The target was the HopJ type III effector protein.

Target sequence: MSNLNDFLARLHSGQHLFADTLAFIADGYDYQQSAFSNGPVENAAGQNEGSCKTLGLALLEGFSLEDTLLAFGEHYRAVLATPQGSDHGNIRALMNTGLAGVRFERQSLQRKA

Starting minibinder sequence: MSKEEKERAMRILRRPIKIFKRRRERVRERDRRNKKGGKKSEEELILDAIVLPLQIMLDTLDV

Backbone model:
Amino acid sequence: MSNLNDFLARLHSGQHLFADTLAFIADGYDYQQSAFSNGPVENAAGQNEGSCKTLGLALLEGFSLEDTLLAFGEHYRAVLATPQGSDHGNIRALMNTGLAGVRFERQSLQRKA
Amino acid sequence: MSKEEKERAMRILRRPIKIFKRRRERVRERDRRNKKGGKKSEEELILDAIVLPLQIMLDTLDV
Repeated sequence: MSNLNDFLARLHSGQHLFADTLAFIADGYDYQQSAFSNGPVENAAGQNEGSCKTLGLALLEGFSLEDTLLAFGEHYRAVLATPQGSDHGNIRALMNTGLAGVRFERQSLQRKA
Repeated sequence: MSKEEKERAMRILRRPIKIFKRRRERVRERDRRNKKGGKKSEEELILDAIVLPLQIMLDTLDV
């Protein structure tokens, strides 16, 4: 609880890096690949694993949409700076259809004991 | 970084990550067979320290 609360608080610094999210996940969770859909974006198991981990974390821990987007760090900021871009398809889809549009074939993260 | 540079970097990272993950799994299996308690062996800790930053690099490029 407090470790997660510290992570969530740091998301709002404006300096959060995606590597910080991935490190937080690696420290506290066991990961398995999963296929997942995110609005119109279909992701096979083993594809877009950074998104698989981050969206899996958000669903497991009940993140707000804002915190989920901030967890993508500099990639979210790059998407905001390029509203007409086509890169980072999962981040752009998340902005459009929210976490309600995200479905996993299986749970990608499990909390470590 | 260009799309082509990003894709090349990802290809470069995938092979060593796969190799070190396989070695780490062999160490974990060895340690389970020897009934070592819940502490990770020094060899597993070293392999974790190799794999983690490489995996973070790969996942960061593939977003």

Every structure and binding effect described here was predicted by a model, and none should be taken as an experimental measurement.

We began with F20Y, in the binder's first helix, where the phenylalanine had no lasting contact with the target. Predicted binding was essentially unchanged. The tyrosine did not engage the target either, so its extra hydroxyl presumably had nothing to offer, and we kept the starting sequence as the working design.

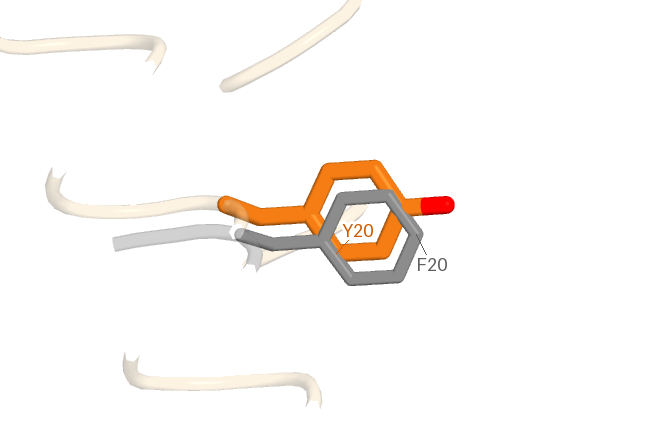
F20Y in the color scheme of the close-ups, with the old side chain gray, the new one orange and target residues blue, though here none is near enough to be drawn. Here and below, any dashes link polar atoms that lie close in one sampled model; the text counts only contacts that most of the models share.

The next step, L52R, was in the second helix, where the leucine only grazed the target's A26. This substitution was predicted to improve binding greatly, and it entered the working design. The arginine formed a salt bridge with the target's D27. A long, positively charged side chain could apparently make use of an acidic neighbor to which leucine had little to offer.

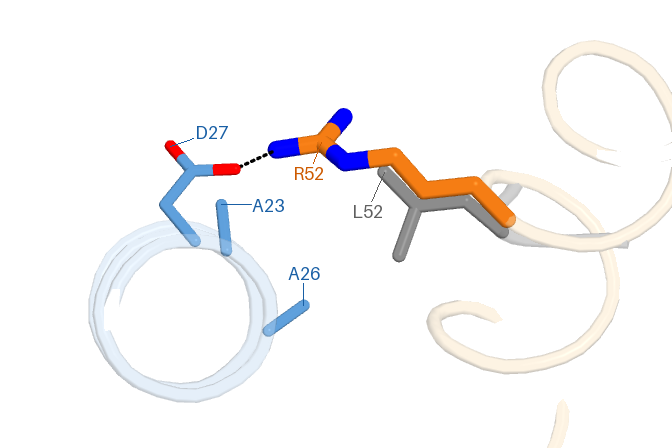
L52R, shown with target residues A23, A26 and D27.

Back in the first helix, V27A shortened a binder valine that had no stable partner on the target. Predicted affinity was lower, so the valine stayed. The alanine made no stable contact either, which left the interface contacts unable to explain the loss.

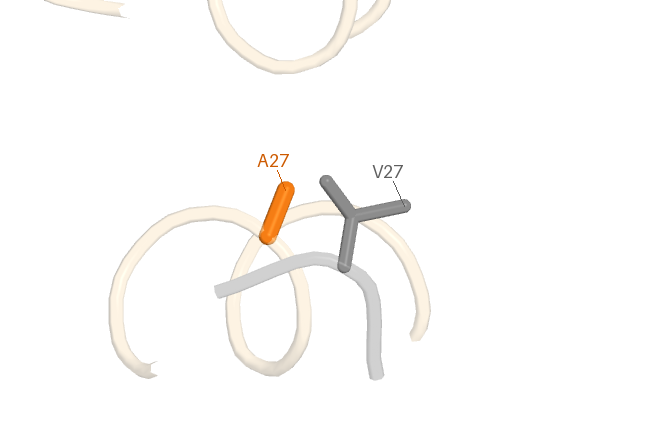
V27A, with no target residue close enough to appear.

V63T altered the binder's C-terminal residue, a loop valine that nestled against the target's F18, F72 and H75. The substitution was computed to be unfavorable and was dropped. Threonine still touched F18 and made backbone hydrogen bonds to the target's S51 and N90, but it lost F72 and H75. Those bonds probably did not repay the contact given up with the two rings.

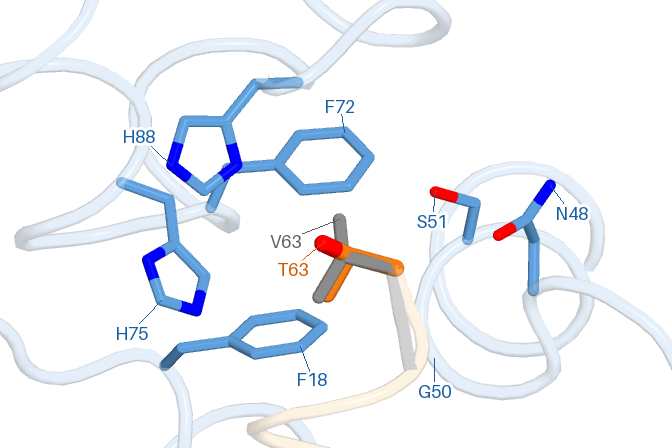
V63T among target residues that include F18, S51, F72 and H75.

With D59I, we came to an aspartate in the second helix. It lay against the target's L22 and K53 and formed a salt bridge with that lysine, while sitting close to the like charge of the target's E49. Predicted binding was sharply reduced, and we retained the aspartate. The variant could not be placed reliably on the target, so there were no new contacts to read. Isoleucine cannot form a salt bridge, and that may have mattered more than any relief from repulsion.

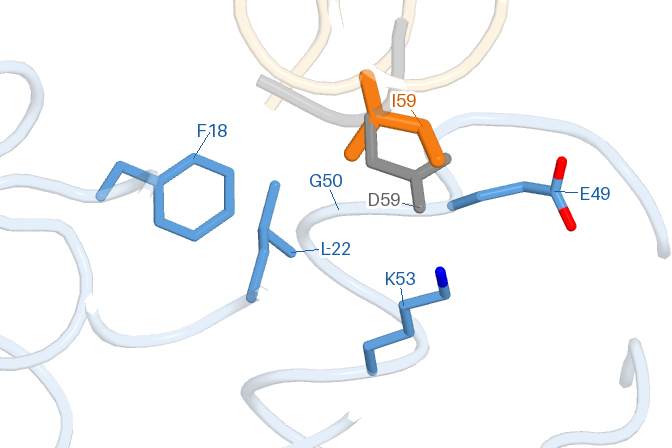
D59I, with target residues F18, L22, E49, G50 and K53.

About a helical turn away, I56V trimmed an isoleucine that rested on the target's A19, L22 and A23. Although only a methylene group was removed, the change was expected to reduce affinity severely, and it was rejected. No dependable binding arrangement emerged. Alanines offer a low, nonpolar surface, and the binder may have needed the full reach of isoleucine to cover it.

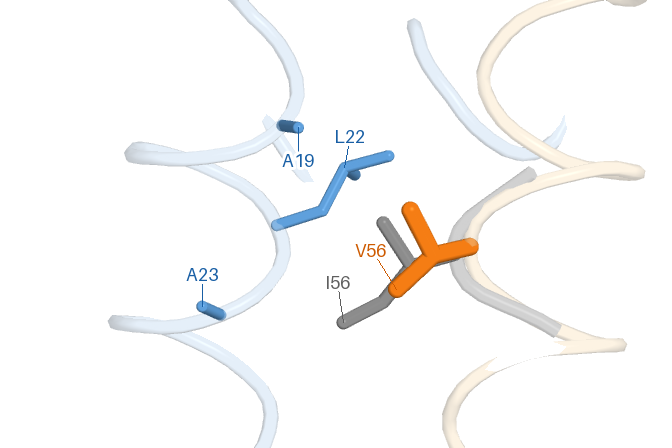
I56V beside the target's A19, L22 and A23.

I56N/V63A changed both that isoleucine, on the A19, L22 and A23 patch, and the terminal valine, next to F18, F72 and H75. Together they were predicted to impair binding heavily, and neither was kept. The modelled complex was too uncertain to interpret. A polar amide on a nonpolar patch and a shortened terminal side chain were both plausible causes, but this step could not separate them.

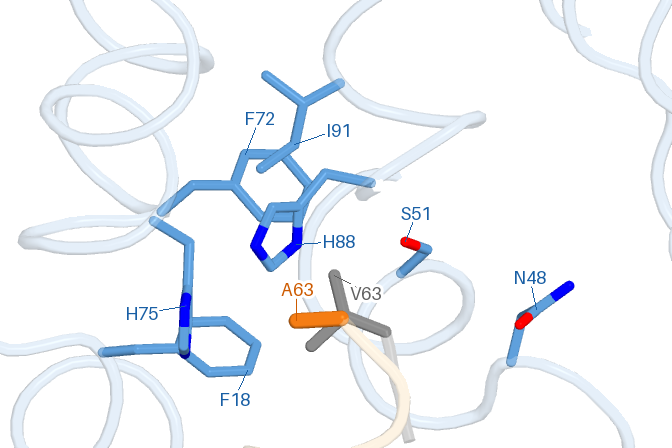
The V63A part of the pair, with target residues including F18, F72, H75 and H88.

Then came L45R/T60W, both in the second helix. The leucine had no persistent contact with the target, while the threonine touched the target's F18 and made a backbone hydrogen bond to H75. The pair was expected to enhance affinity, and both substitutions joined R52 in the working design. R45 found no steady partner. W60 kept the backbone bond, spread across the target's F18, E74 and H75, and hydrogen-bonded to E74. An indole offers both a broad face and an NH donor, which made tryptophan the likelier contributor, though this step alone could not assign the credit.

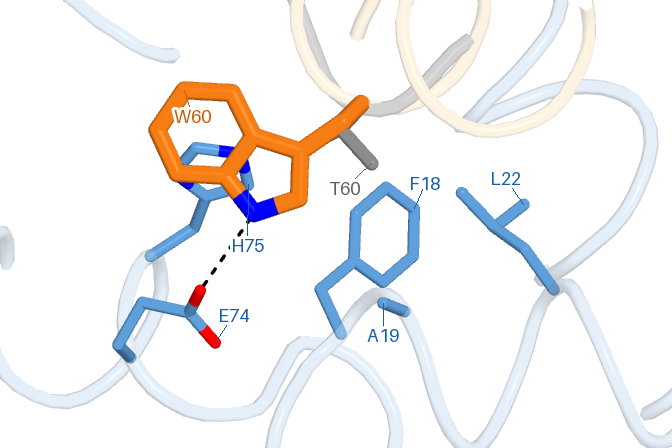
The T60W part of the pair, with target residues F18, A19, L22, E74 and H75.

In Q55S/D62L, the helical glutamine had only brushed the target's K53. The aspartate, in the binder's terminal loop, leaned on the target's N48 and hydrogen-bonded to the backbone of N48 and E49, despite the nearby charge of E49. Its own backbone also bonded to that of E49 and G50.

Predicted affinity was far lower, and we discarded the pair. S55 had no regular contact. L62 preserved the N48 contact and the bonds between backbones, and the binder's V63 gained contact with the target's I91, but the side-chain hydrogen bonds were gone. Losing them was a reasonable explanation, although a role for Q55S could not be excluded.

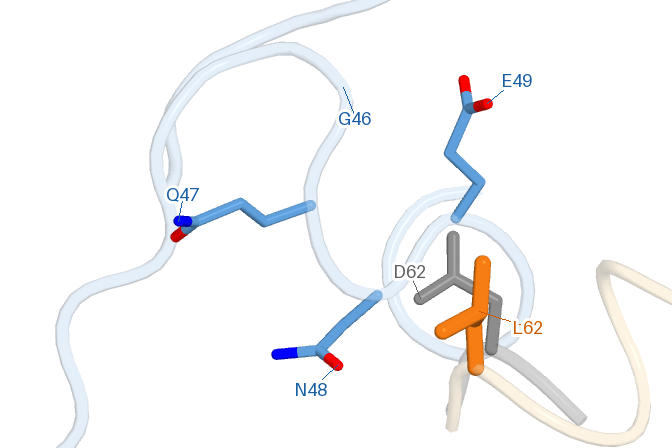
The D62L part of the pair, next to the target's G46, Q47, N48 and E49.

W60I/V63L replaced the tryptophan that lay across F18, E74 and H75 and the valine that met F18, F72 and H75. This combination was computed to be strongly unfavorable, so the working design stood. There was no trustworthy model of the bound state. Both new residues were hydrophobic, which suggested that shape or hydrogen bonding also mattered here, but the loss could not be pinned on either one.

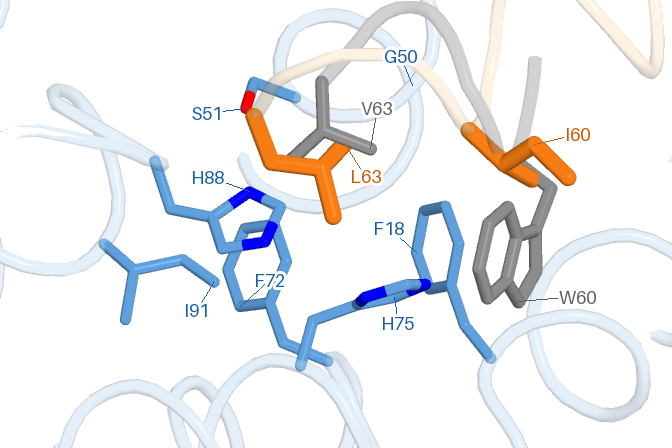
W60I/V63L, with target residues including F18, F72, H75 and H88.

D59E lengthened the aspartate that touched L22 and paired with K53, while preserving its charge. Predicted binding was greatly reduced, and the substitution was not adopted. Yet glutamate kept the L22 contact and the K53 salt bridge and no longer sat close to E49, and the binder's W60 even gained contact with the target's A19. The contacts did not account for this result. Charge alone was evidently insufficient, and perhaps the site required the exact length of aspartate.

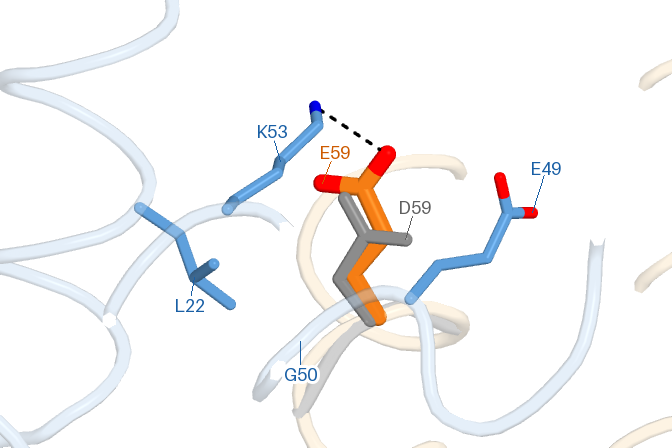
D59E, shown with the target's L22, E49, G50 and K53.

V63N put an amide in place of the terminal valine and its contacts with F18, F72 and H75. Predicted affinity stayed about the same, and we continued with valine. Asparagine touched the target's F18 and G50, made a backbone hydrogen bond to S51, and hydrogen-bonded to H75 and H88. The bonds to the histidines may have compensated for the lost nonpolar contact. Unlike threonine, asparagine stayed engaged with H75, although the two were tried in different working designs.

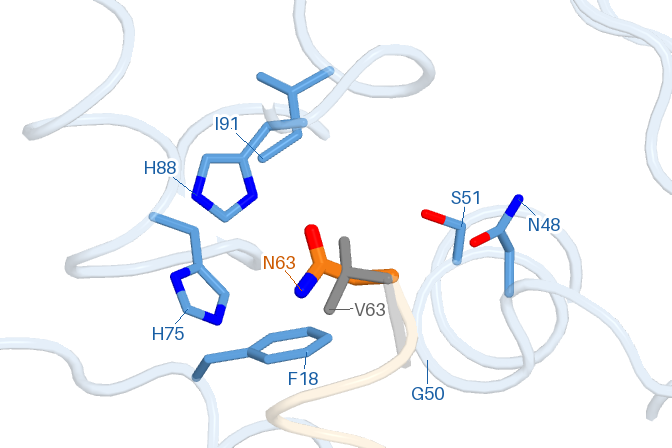
V63N amid target residues that include F18, G50, S51, H75 and H88.

D59T/V63L exchanged the aspartate that paired with K53 and touched L22, along with the valine beside F18, F72 and H75. The two were predicted to impair binding severely and were set aside. The binder's position on the target was left uncertain. Removing the aspartate could have been enough, given the earlier results there, so the step said little about leucine itself.

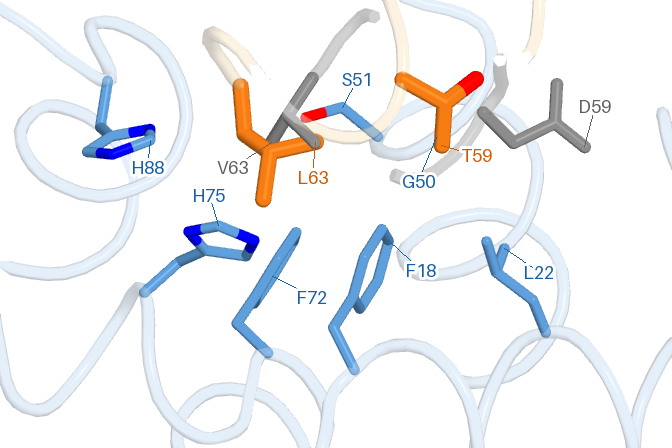
D59T/V63L, with target residues including F18, L22, F72 and H75.

D59V placed a small branched hydrocarbon where the aspartate had met L22 and K53. Predicted affinity fell steeply, and D59 remained. Once more, no credible bound arrangement was found. Taken with the isoleucine and glutamate results, this suggested that the site needed a negative charge on a short side chain.

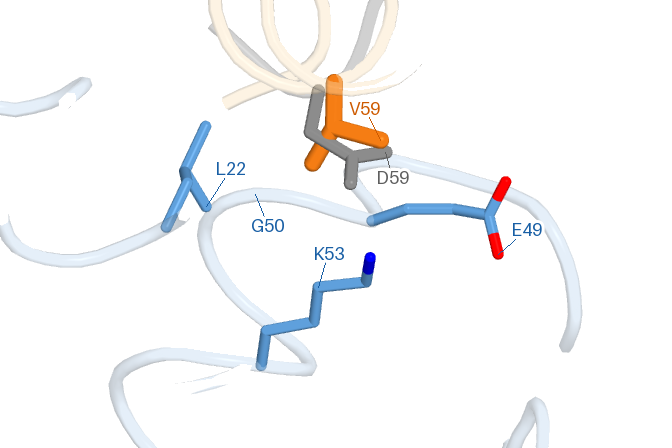
D59V near the target's L22, E49, G50 and K53.

W60T restored the original threonine in place of the tryptophan that contacted F18, E74 and H75, with R45 left in position. The reversal was expected to reduce affinity, so we kept tryptophan. Threonine retained the F18 contact and the backbone bond to H75, but no longer lay against E74 and H75 or hydrogen-bonded to E74. This isolated a predicted benefit from W60, probably arising from those interactions, and left open whether R45 added anything.

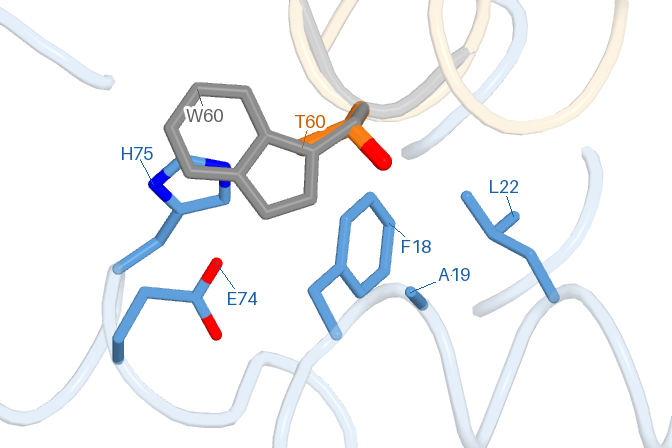
W60T, with the target's F18, A19, L22, E74 and H75.

D59G/W60T removed the side chain that paired with K53 and touched L22, together with the indole that covered F18, E74 and H75. Predicted binding was reduced by a wide margin, and neither change went forward. G59 only skimmed the target's F18, L22 and G50. T60 touched F18 and A19 and kept its backbone bond to H75, while the binder's V63 gained a bond between its backbone and that of the target's S51. The loss exceeded that of W60T alone, pointing to an added cost from glycine, which lacks the carboxylate and also tends to loosen helices.

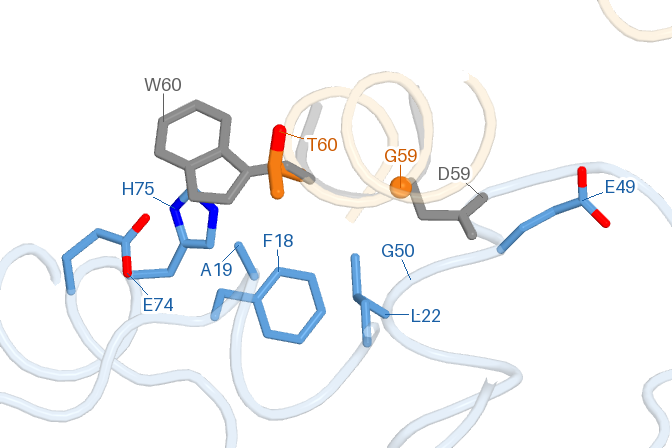
D59G/W60T, with target residues including F18, L22, E49, E74 and H75.

W60M put a flexible, nonpolar chain where the tryptophan had rested on F18, E74 and H75 and hydrogen-bonded to E74. The substitution was computed to be unfavorable, and tryptophan stayed. Methionine kept the backbone bond to H75 but lay against the target's F18, A19 and L22, and the binder's V63 lost its contact with H75. Like threonine, methionine failed to engage E74, which suggested that general hydrophobic contact could not replace the indole's fit and hydrogen bond.

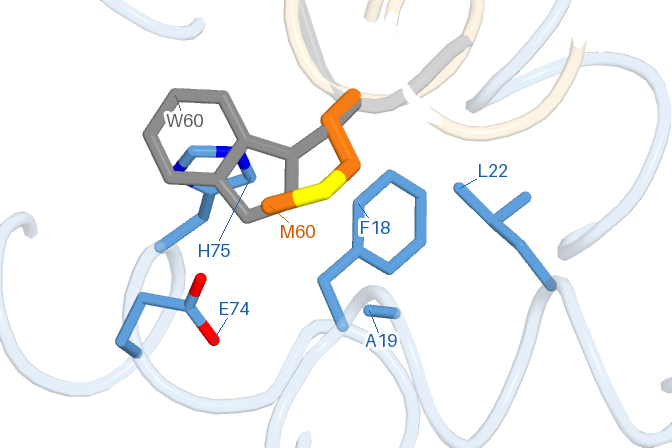
W60M, shown with target residues F18, A19, L22, E74 and H75.

The best design overall therefore carried L45R/L52R/T60W. Its predicted binding was greatly improved over the start, and its interface was modelled with confidence.

Final sequence: MSKEEKERAMRILRRPIKIFKRRRERVRERDRRNKKGGKKSEEERILDAIVRPLQIMLDWLDV

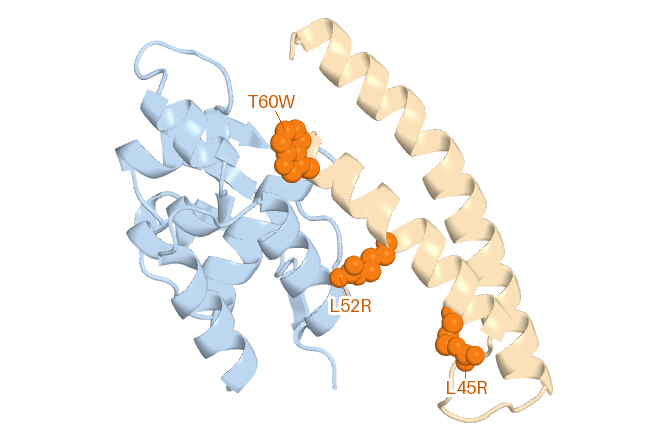
The whole final complex, with the target pale blue, the binder pale orange and the side chains that differ from the start as orange spheres.

So what did this target want from a binder? The predictions favored an interface carried by the second helix and the short tail after it. Along the helix, they favored a long positive side chain at position 52 to pair with the target's D27, and a full-sized isoleucine at 56 to cover A19, L22 and A23. Position 59 called specifically for aspartate, paired with the target's K53. At 60, tryptophan was preferred, spanning F18, E74 and H75 and hydrogen-bonding to E74.

In the tail, the predictions supported aspartate at 62, bonded to the target's backbone at N48 and E49, though it was only replaced as part of a pair. Position 63 accepted either valine against the target's rings or asparagine bonded to its histidines. The changes to avoid were shortening I56, replacing D59 even with glutamate, trading W60 for a smaller side chain, and putting threonine at 63. The first helix offered no predicted gain at the positions tried, and the cost of V27A warned against treating residues away from the interface as free to change.